The target is large ribosomal subunit protein bL21 from a Planctomycetota bacterium. Its site is a patch of strands with an adjoining loop.

Target sequence: MYAVVMDRNRQHRVSEGDSILLDFNEAWETGQEVVLDQVSLVGGKETRIGTPLVEGARVVLEILGEEDGRKIVVGKFRRRKNYRRKIGFRPKFVRARVKAIEA

Starting minibinder, 83 residues: SLEIDYNPNMSVQQMENFLRVMIMELEERIRSGESPSELRRVARVMMRGVRQVERNVRRTGMSSRELMRLLRELKRRLRKILQ

Folding the sequences together gives this model.
Amino acid sequence: MYAVVMDRNRQHRVSEGDSILLDFNEAWETGQEVVLDQVSLVGGKETRIGTPLVEGARVVLEILGEEDGRKIVVGKFRRRKNYRRKIGFRPKFVRARVKAIEA
Amino acid sequence: SLEIDYNPNMSVQQMENFLRVMIMELEERIRSGESPSELRRVARVMMRGVRQVERNVRRTGMSSRELMRLLRELKRRLRKILQ
Repeated sequence: MYAVVMDRNRQHRVSEGDSILLDFNEAWETGQEVVLDQVSLVGGKETRIGTPLVEGARVVLEILGEEDGRKIVVGKFRRRKNYRRKIGFRPKFVRARVKAIEA
Repeated sequence: SLEIDYNPNMSVQQMENFLRVMIMELEERIRSGESPSELRRVARVMMRGVRQVERNVRRTGMSSRELMRLLRELKRRLRKILQ
């Protein structure tokens, strides 16, 4: 059984036992159980696509911890004379384990 | 089998997500090696979903550049399968 779950306008295709990365959420702590109920698809022998959601479907996560993403460098479009600047940041993610898909 | 019960009250963003989910599911079925006959059956169901989105856009006038891009992309893929 697999599902597509929505979290903050991002779709995650998941199966039970998967380790997935989600956008950082400061309300989520390591060890916490989080339920995502914005399920747009449940797949298996019979696949249901929601319009917009599959009623009664849930994805249960266990938060494993925070992870920093790879550094993203954004260059400026115009060069200034005798000046170059790189702008970089590391996006934050949360690693979670998919404990259950309930449908 | 694939089941879609179309909802005419979806927002533009919900229609975009609906199309993204169909593209994702189509890609997964191709990757996993589903037979051509099963892919055609799925494509016929998805095409009905596409037609309902198009009807909703015509009825309401509500659309976006991204929604139209997703419609064109999914239609292109489905038509290729249905040839």

The binder's first strand pairs with the backbone of target K45, T47 and I49, its following loop meets target T51 and P52, and its first helix covers target Y2, V4, L41 and I49. Every structure and outcome here is computed rather than measured. Each design modifies the template, meaning the best design so far.

## Design 1

Problem: Binder D5 makes a backbone hydrogen bond to target T51, and binder R29 hydrogen-bonds to target T47. How would you describe the impact of D5Y+R29Y on binding?

Solution: Strongly negative, by prediction. No reliable binding arrangement emerges. Bulky rings may not suit these polar contacts, though either substitution could be responsible.

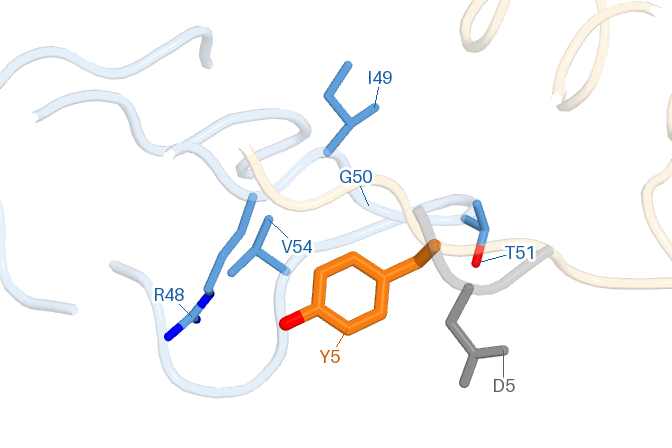
D5Y overlaid on the template's pose near target I49 and T51, with the old side chain gray, the new orange and target residues blue. The close-ups each come from a single predicted structure, whose polar contacts are dashed; some don't hold up in repeat predictions, and the text doesn't count them.

## Design 2

Problem: Binder L2 rests against target T47 and I49, and binder F18 against target I49 and T51. Would L2E+F18P leave binding unaffected?

Solution: No, predicted binding drops sharply, and the binder cannot be placed with confidence. Glutamate probably suits the hydrophobic contact poorly, and proline may disrupt the helix.

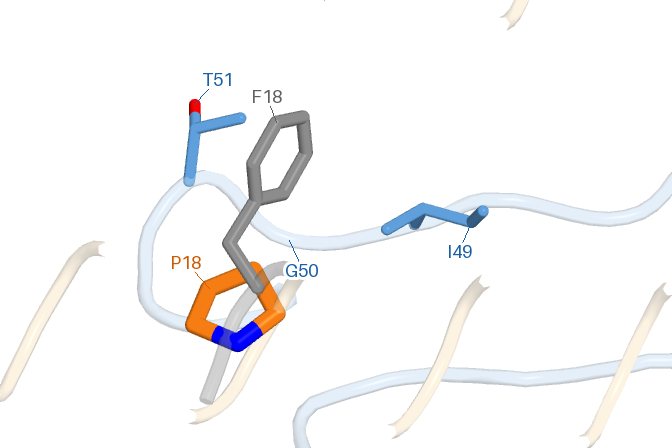
F18P overlaid on the template's pose near target I49, G50 and T51.

## Design 3

Problem: Binder I4, in the loop, touches target I49. How would I4R change the interaction?

Solution: It is predicted to weaken it. The arginine finds no stable partner and the binder shifts, gaining helix contacts but losing strand contacts with target T47 and I49. Isoleucine probably helps anchor the neighboring strand.

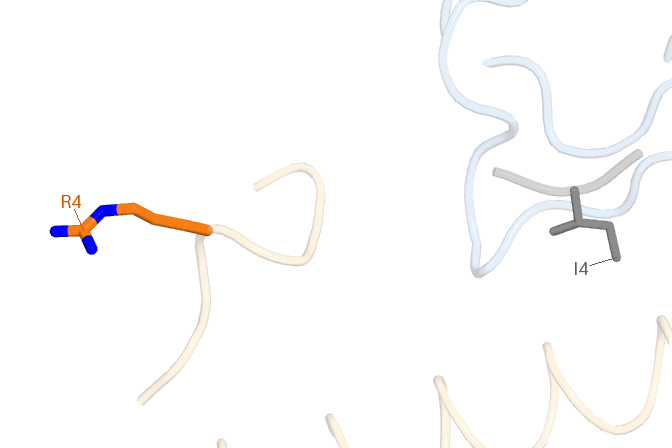
I4R, with the template overlaid on the variant's pose.

## Design 4

Problem: Binder D5 bonds to target T51, while the helix's E25 hydrogen-bonds to target Y2 and lies against target L41. What does D5F+E25Q do to the interaction?

Solution: It loosens the predicted interaction greatly, leaving no dependable pose. Losing either negative charge, or adding a ring to the loop, could be the cause.

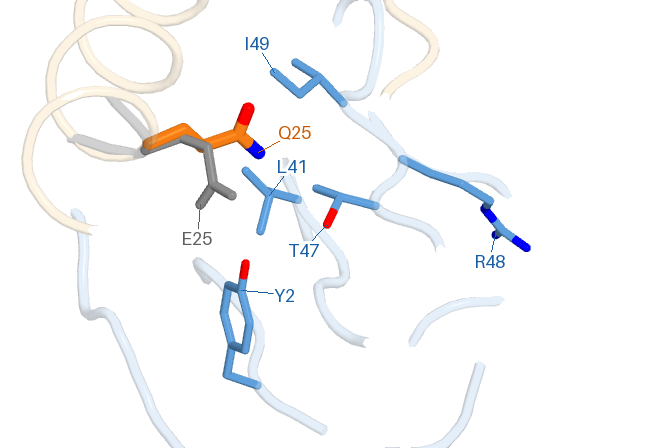
E25Q overlaid on the template's pose near target Y2 and L41.

## Design 5

Problem: Binder V21, in the helix, contacts target L41. Can the V21T variant out-bind the template?

Solution: Yes, it is predicted to, and V21T is carried forward. Threonine keeps that contact and adds hydrogen bonds to target Q11 and S40, while binder M22 reaches target I49. A hydroxyl on a valine-sized side chain apparently suits this partly polar spot.

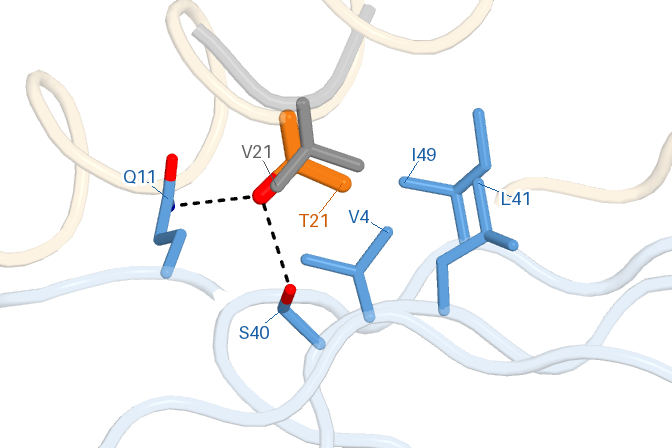
V21T among target Q11, S40 and L41.

## Design 6

Problem: In the binder's helix, N17 touches target M6 and E25 bonds to target Y2. How would you describe the impact of N17L+E25Q?

Solution: Very negative, as modelled. The leucine meets target P52 instead, the glutamine loses target Y2, and binder T21 loses its bonds to target Q11 and S40. That broken polar network probably explains the drop.

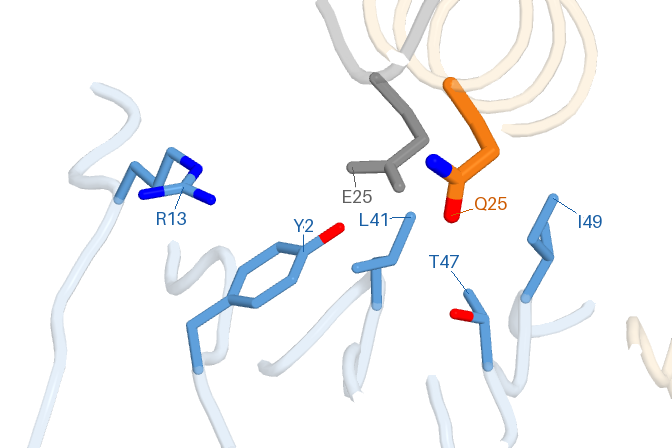
E25Q near target Y2, L41 and I49.

## Design 7

Problem: Binder E25 sits against target Y2 and L41. Is it true that E25K would leave binding unaffected?

Solution: No, computed binding falls steeply, with no trustworthy pose. Lysine cannot accept a hydrogen bond from target Y2, and its charge may repel target R13.

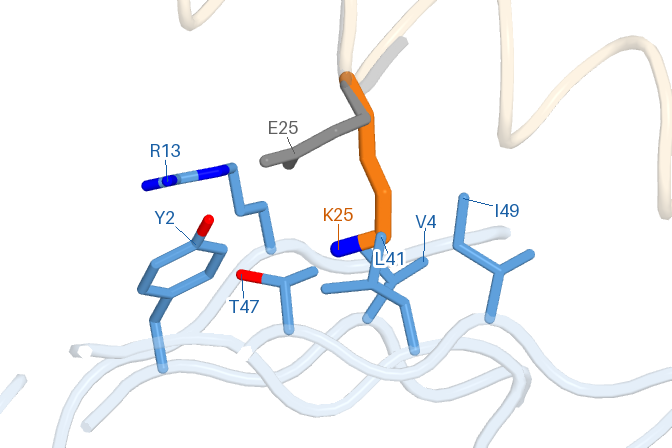
E25K overlaid on the template's pose near target Y2, R13 and L41.

## Design 8

Problem: Binder E3 pairs with the target strand close to the like-charged target E46, and the helix's E28 leans on target R13. How would E3R+E28W change the interaction?

Solution: It is expected to strengthen it, and both substitutions join the template. Arginine keeps the backbone pairing and contacts target E46, while tryptophan covers target Y2 and R13. Relieved repulsion, broader packing or both may help.

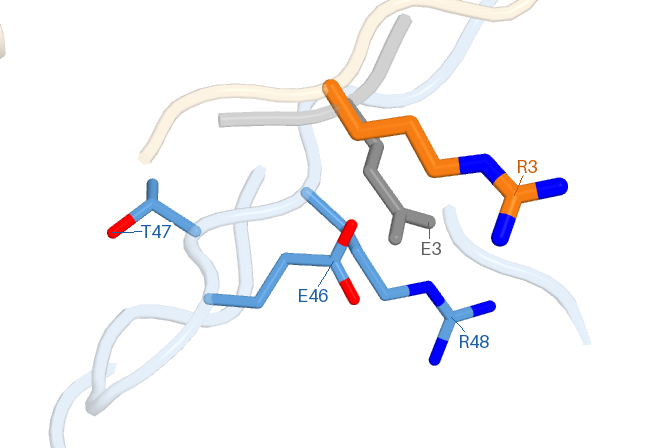
E3R beside target E46, T47 and R48.

## Design 9

Problem: In the binder's loop, D5 bonds to target T51 and M10 lies over target T51 and P52. What does D5A+M10F do to the interaction?

Solution: It loosens it greatly in the prediction. Both positions keep their contacts, but binder I4 leaves target I49. That alone hardly explains so large a drop.

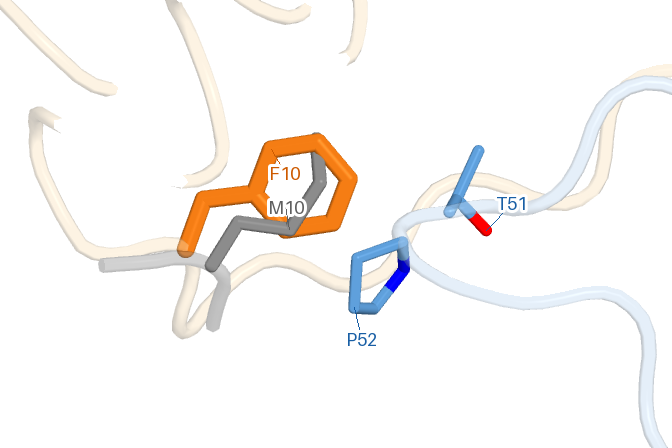
M10F beside target T51 and P52.

## Design 10

Problem: Binder N7, in the loop, hydrogen-bonds to the backbone of target T51, and the helix's M24 touches target Q11. Can N7I+M24Q out-bind the template?

Solution: No, its predicted binding falls far short. Isoleucine still touches target T51 but loses the bond, and glutamine only grazes target V4 and Q11. Either loss could matter.

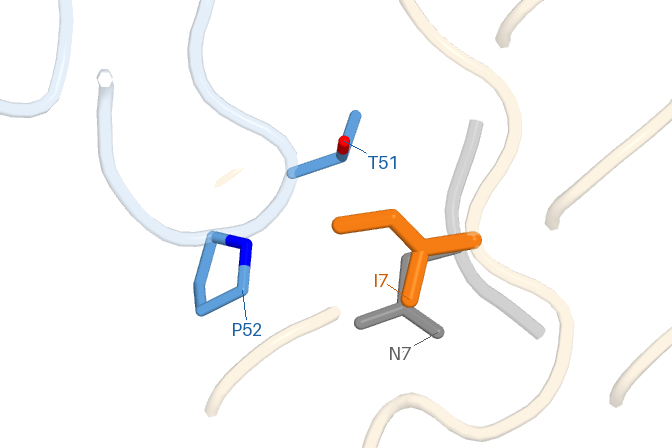
N7I beside target T51 and P52.

## Design 11

Problem: Binder M10 covers target T51 and P52, while the helix's R20 just brushes target Q11. How would you describe the impact of M10R+R20S?

Solution: Heavily negative, the prediction suggests. The serine remains marginal, the new arginine has no lasting contact, and binder I4 loses target I49. New backbone bonds in the loop apparently cannot replace the hydrophobic packing.

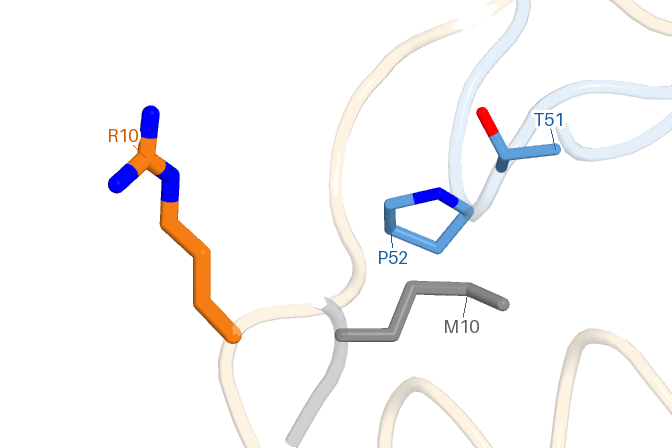
M10R with target T51 and P52.

## Design 12

Problem: Binder M24 touches target Q11, and binder E25 bonds to target Y2 and, in this template, forms a salt bridge with target R13. Would M24F+E25Q leave binding unaffected?

Solution: No, modelled binding drops a long way. Phenylalanine reaches target Y2, V4, R13 and L41, and glutamine keeps the hydrogen bond but not the salt bridge. The missing charge or crowding by the ring may outweigh the added contacts.

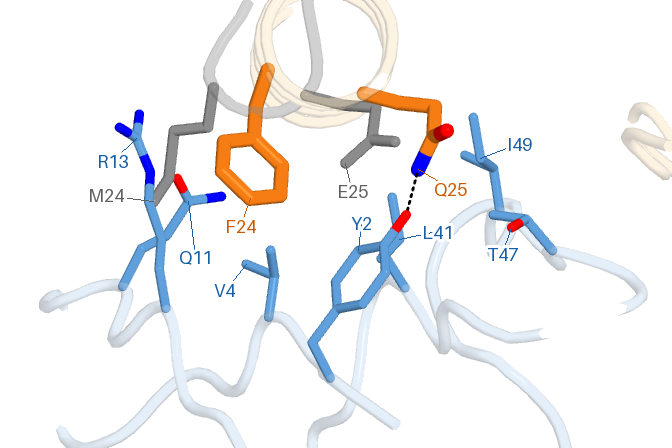
M24F+E25Q among target Y2, V4, R13 and L41.

## Design 13

Problem: Binder L2 rests on target T47 and I49, and binder E25 engages target Y2, R13 and L41. How would L2F+E25D change the interaction?

Solution: It likely wouldn't change predicted binding, so the template stays. Phenylalanine keeps leucine's partners, and aspartate holds target Y2 and L41 without the salt bridge. Binder T21 gains packing as binder W28 loses some. The bridge itself may be dispensable when an acid remains.

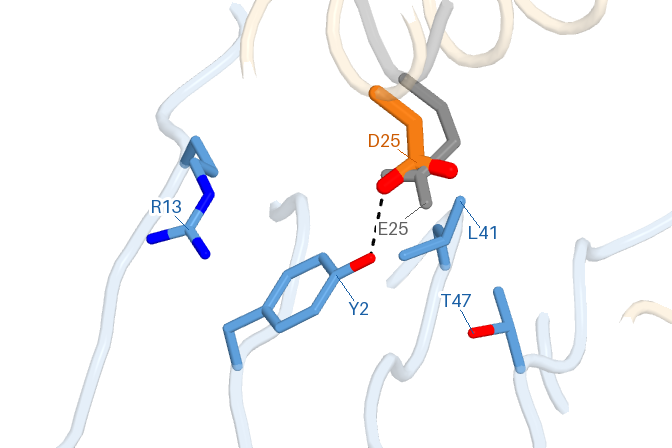
E25D near target Y2, R13 and L41.

## Design 14

Problem: Binder R3 lies against target E46, and binder F18 against target I49 and T51. What does R3E+F18E do to the interaction?

Solution: It severely loosens the computed interaction, and no convincing pose remains. The pair probably restores repulsion from target E46 and pushes a charge onto a hydrophobic surface.

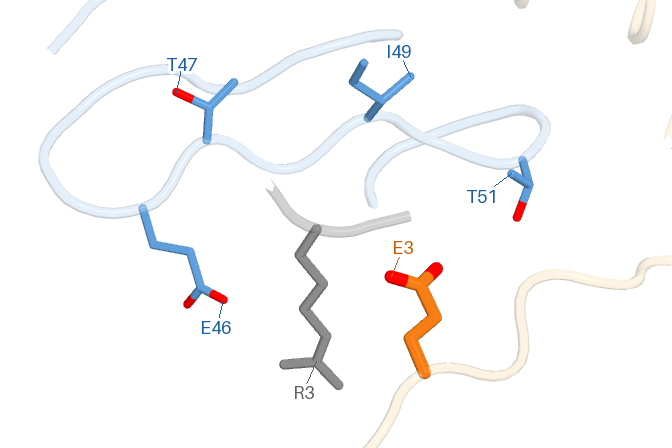
R3E overlaid on the template's pose near target E46 and T47.

## Design 15

Problem: Binder D5 bonds to target T51, while binder N17 touches target M6 and makes a backbone hydrogen bond to target Q11. Can D5N+N17I out-bind the template?

Solution: Yes, by prediction, and both substitutions are kept. Asparagine preserves the loop's bond, and isoleucine gives up the bond to target Q11 but spans target M6 and P52. That hydrophobic fit may help, as may removing the loop's charge.

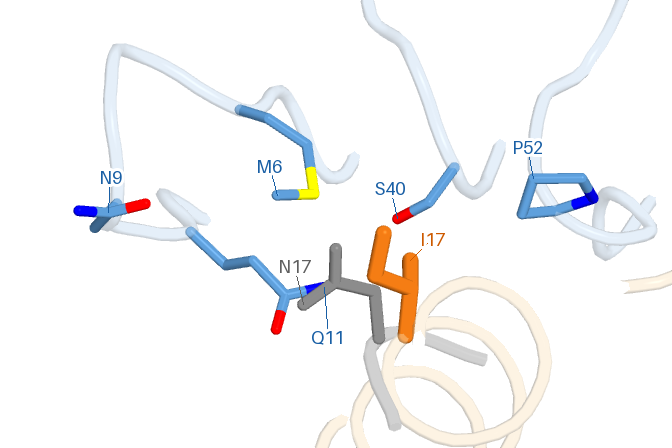
N17I among target M6, Q11 and P52.

## Design 16

Problem: Binder I17 spans target M6 and P52, and binder F18 covers target I49 and T51. How would you describe the impact of I17E+F18V?

Solution: Negative, as modelled. Glutamate bonds to target Q11 but leaves target P52, as does binder M10, and valine trades target I49 for P52. Reduced hydrophobic coverage probably outweighs the new bond.

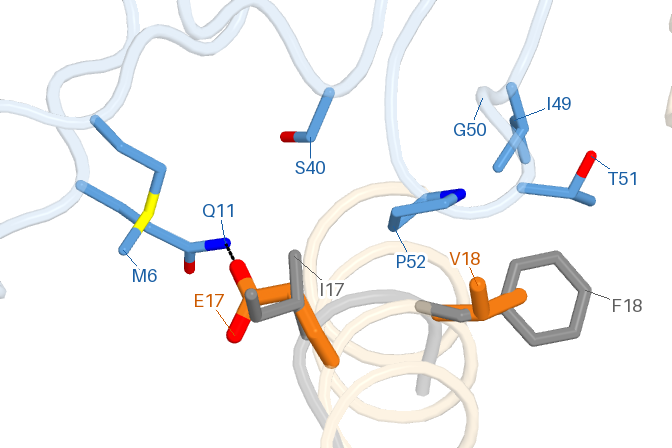
I17E+F18V near target M6, Q11, I49 and P52.

## Design 17

Problem: Binder Q14, early in the helix, touches target P52. Is it true that Q14E would leave binding unaffected?

Solution: Yes, predicted binding is essentially unaffected, and the template stays. Glutamate keeps the contact, probably through its similar shape, although binder N7 and M10 lose some packing.

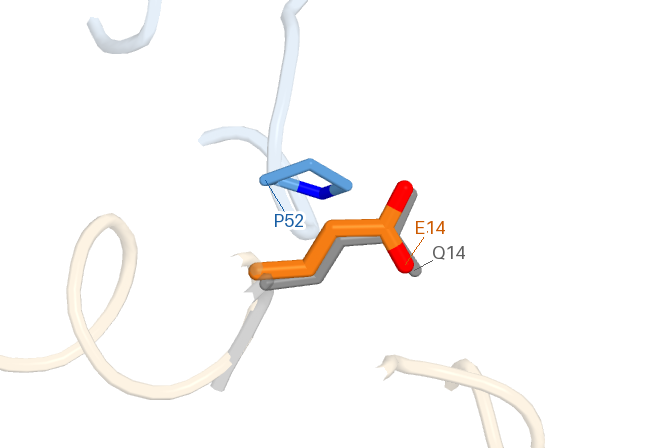
Q14E beside target P52.

## What the target wants

Design 15 is the overall best, carrying E3R+D5N+N17I+V21T+E28W, and is predicted to bind far better than the start.

Final sequence: SLRINYNPNMSVQQMEIFLRTMIMELEWRIRSGESPSELRRVARVMMRGVRQVERNVRRTGMSSRELMRLLRELKRRLRKILQ

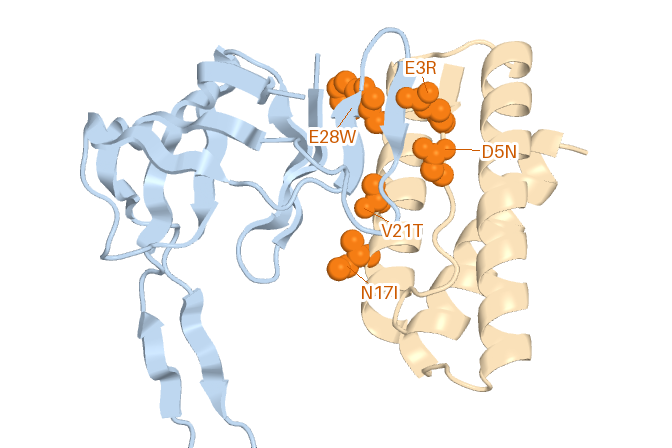
The final complex, with the target pale blue, the binder pale orange and side chains that differ from the start as orange spheres.

The predictions favor a binder strand paired with target K45, T47 and I49, backed by hydrophobic side chains at binder positions 2, 4, 10, 17 and 18 over target I49, T51, P52 and M6. They also favor threonine at binder position 21 for target Q11 and S40, and an acid at binder position 25 for target Y2. Support for binder R3 beside target E46, binder W28 on target R13, and binder N5 and N7 along target T51 comes only from paired substitutions, as does most evidence for the hydrophobic positions.

The predictions argue against arginine at binder position 4 and lysine at 25. Paired substitutions also suggest avoiding glutamine at 25, glutamate in the hydrophobic positions, and replacement of binder M10 or F18.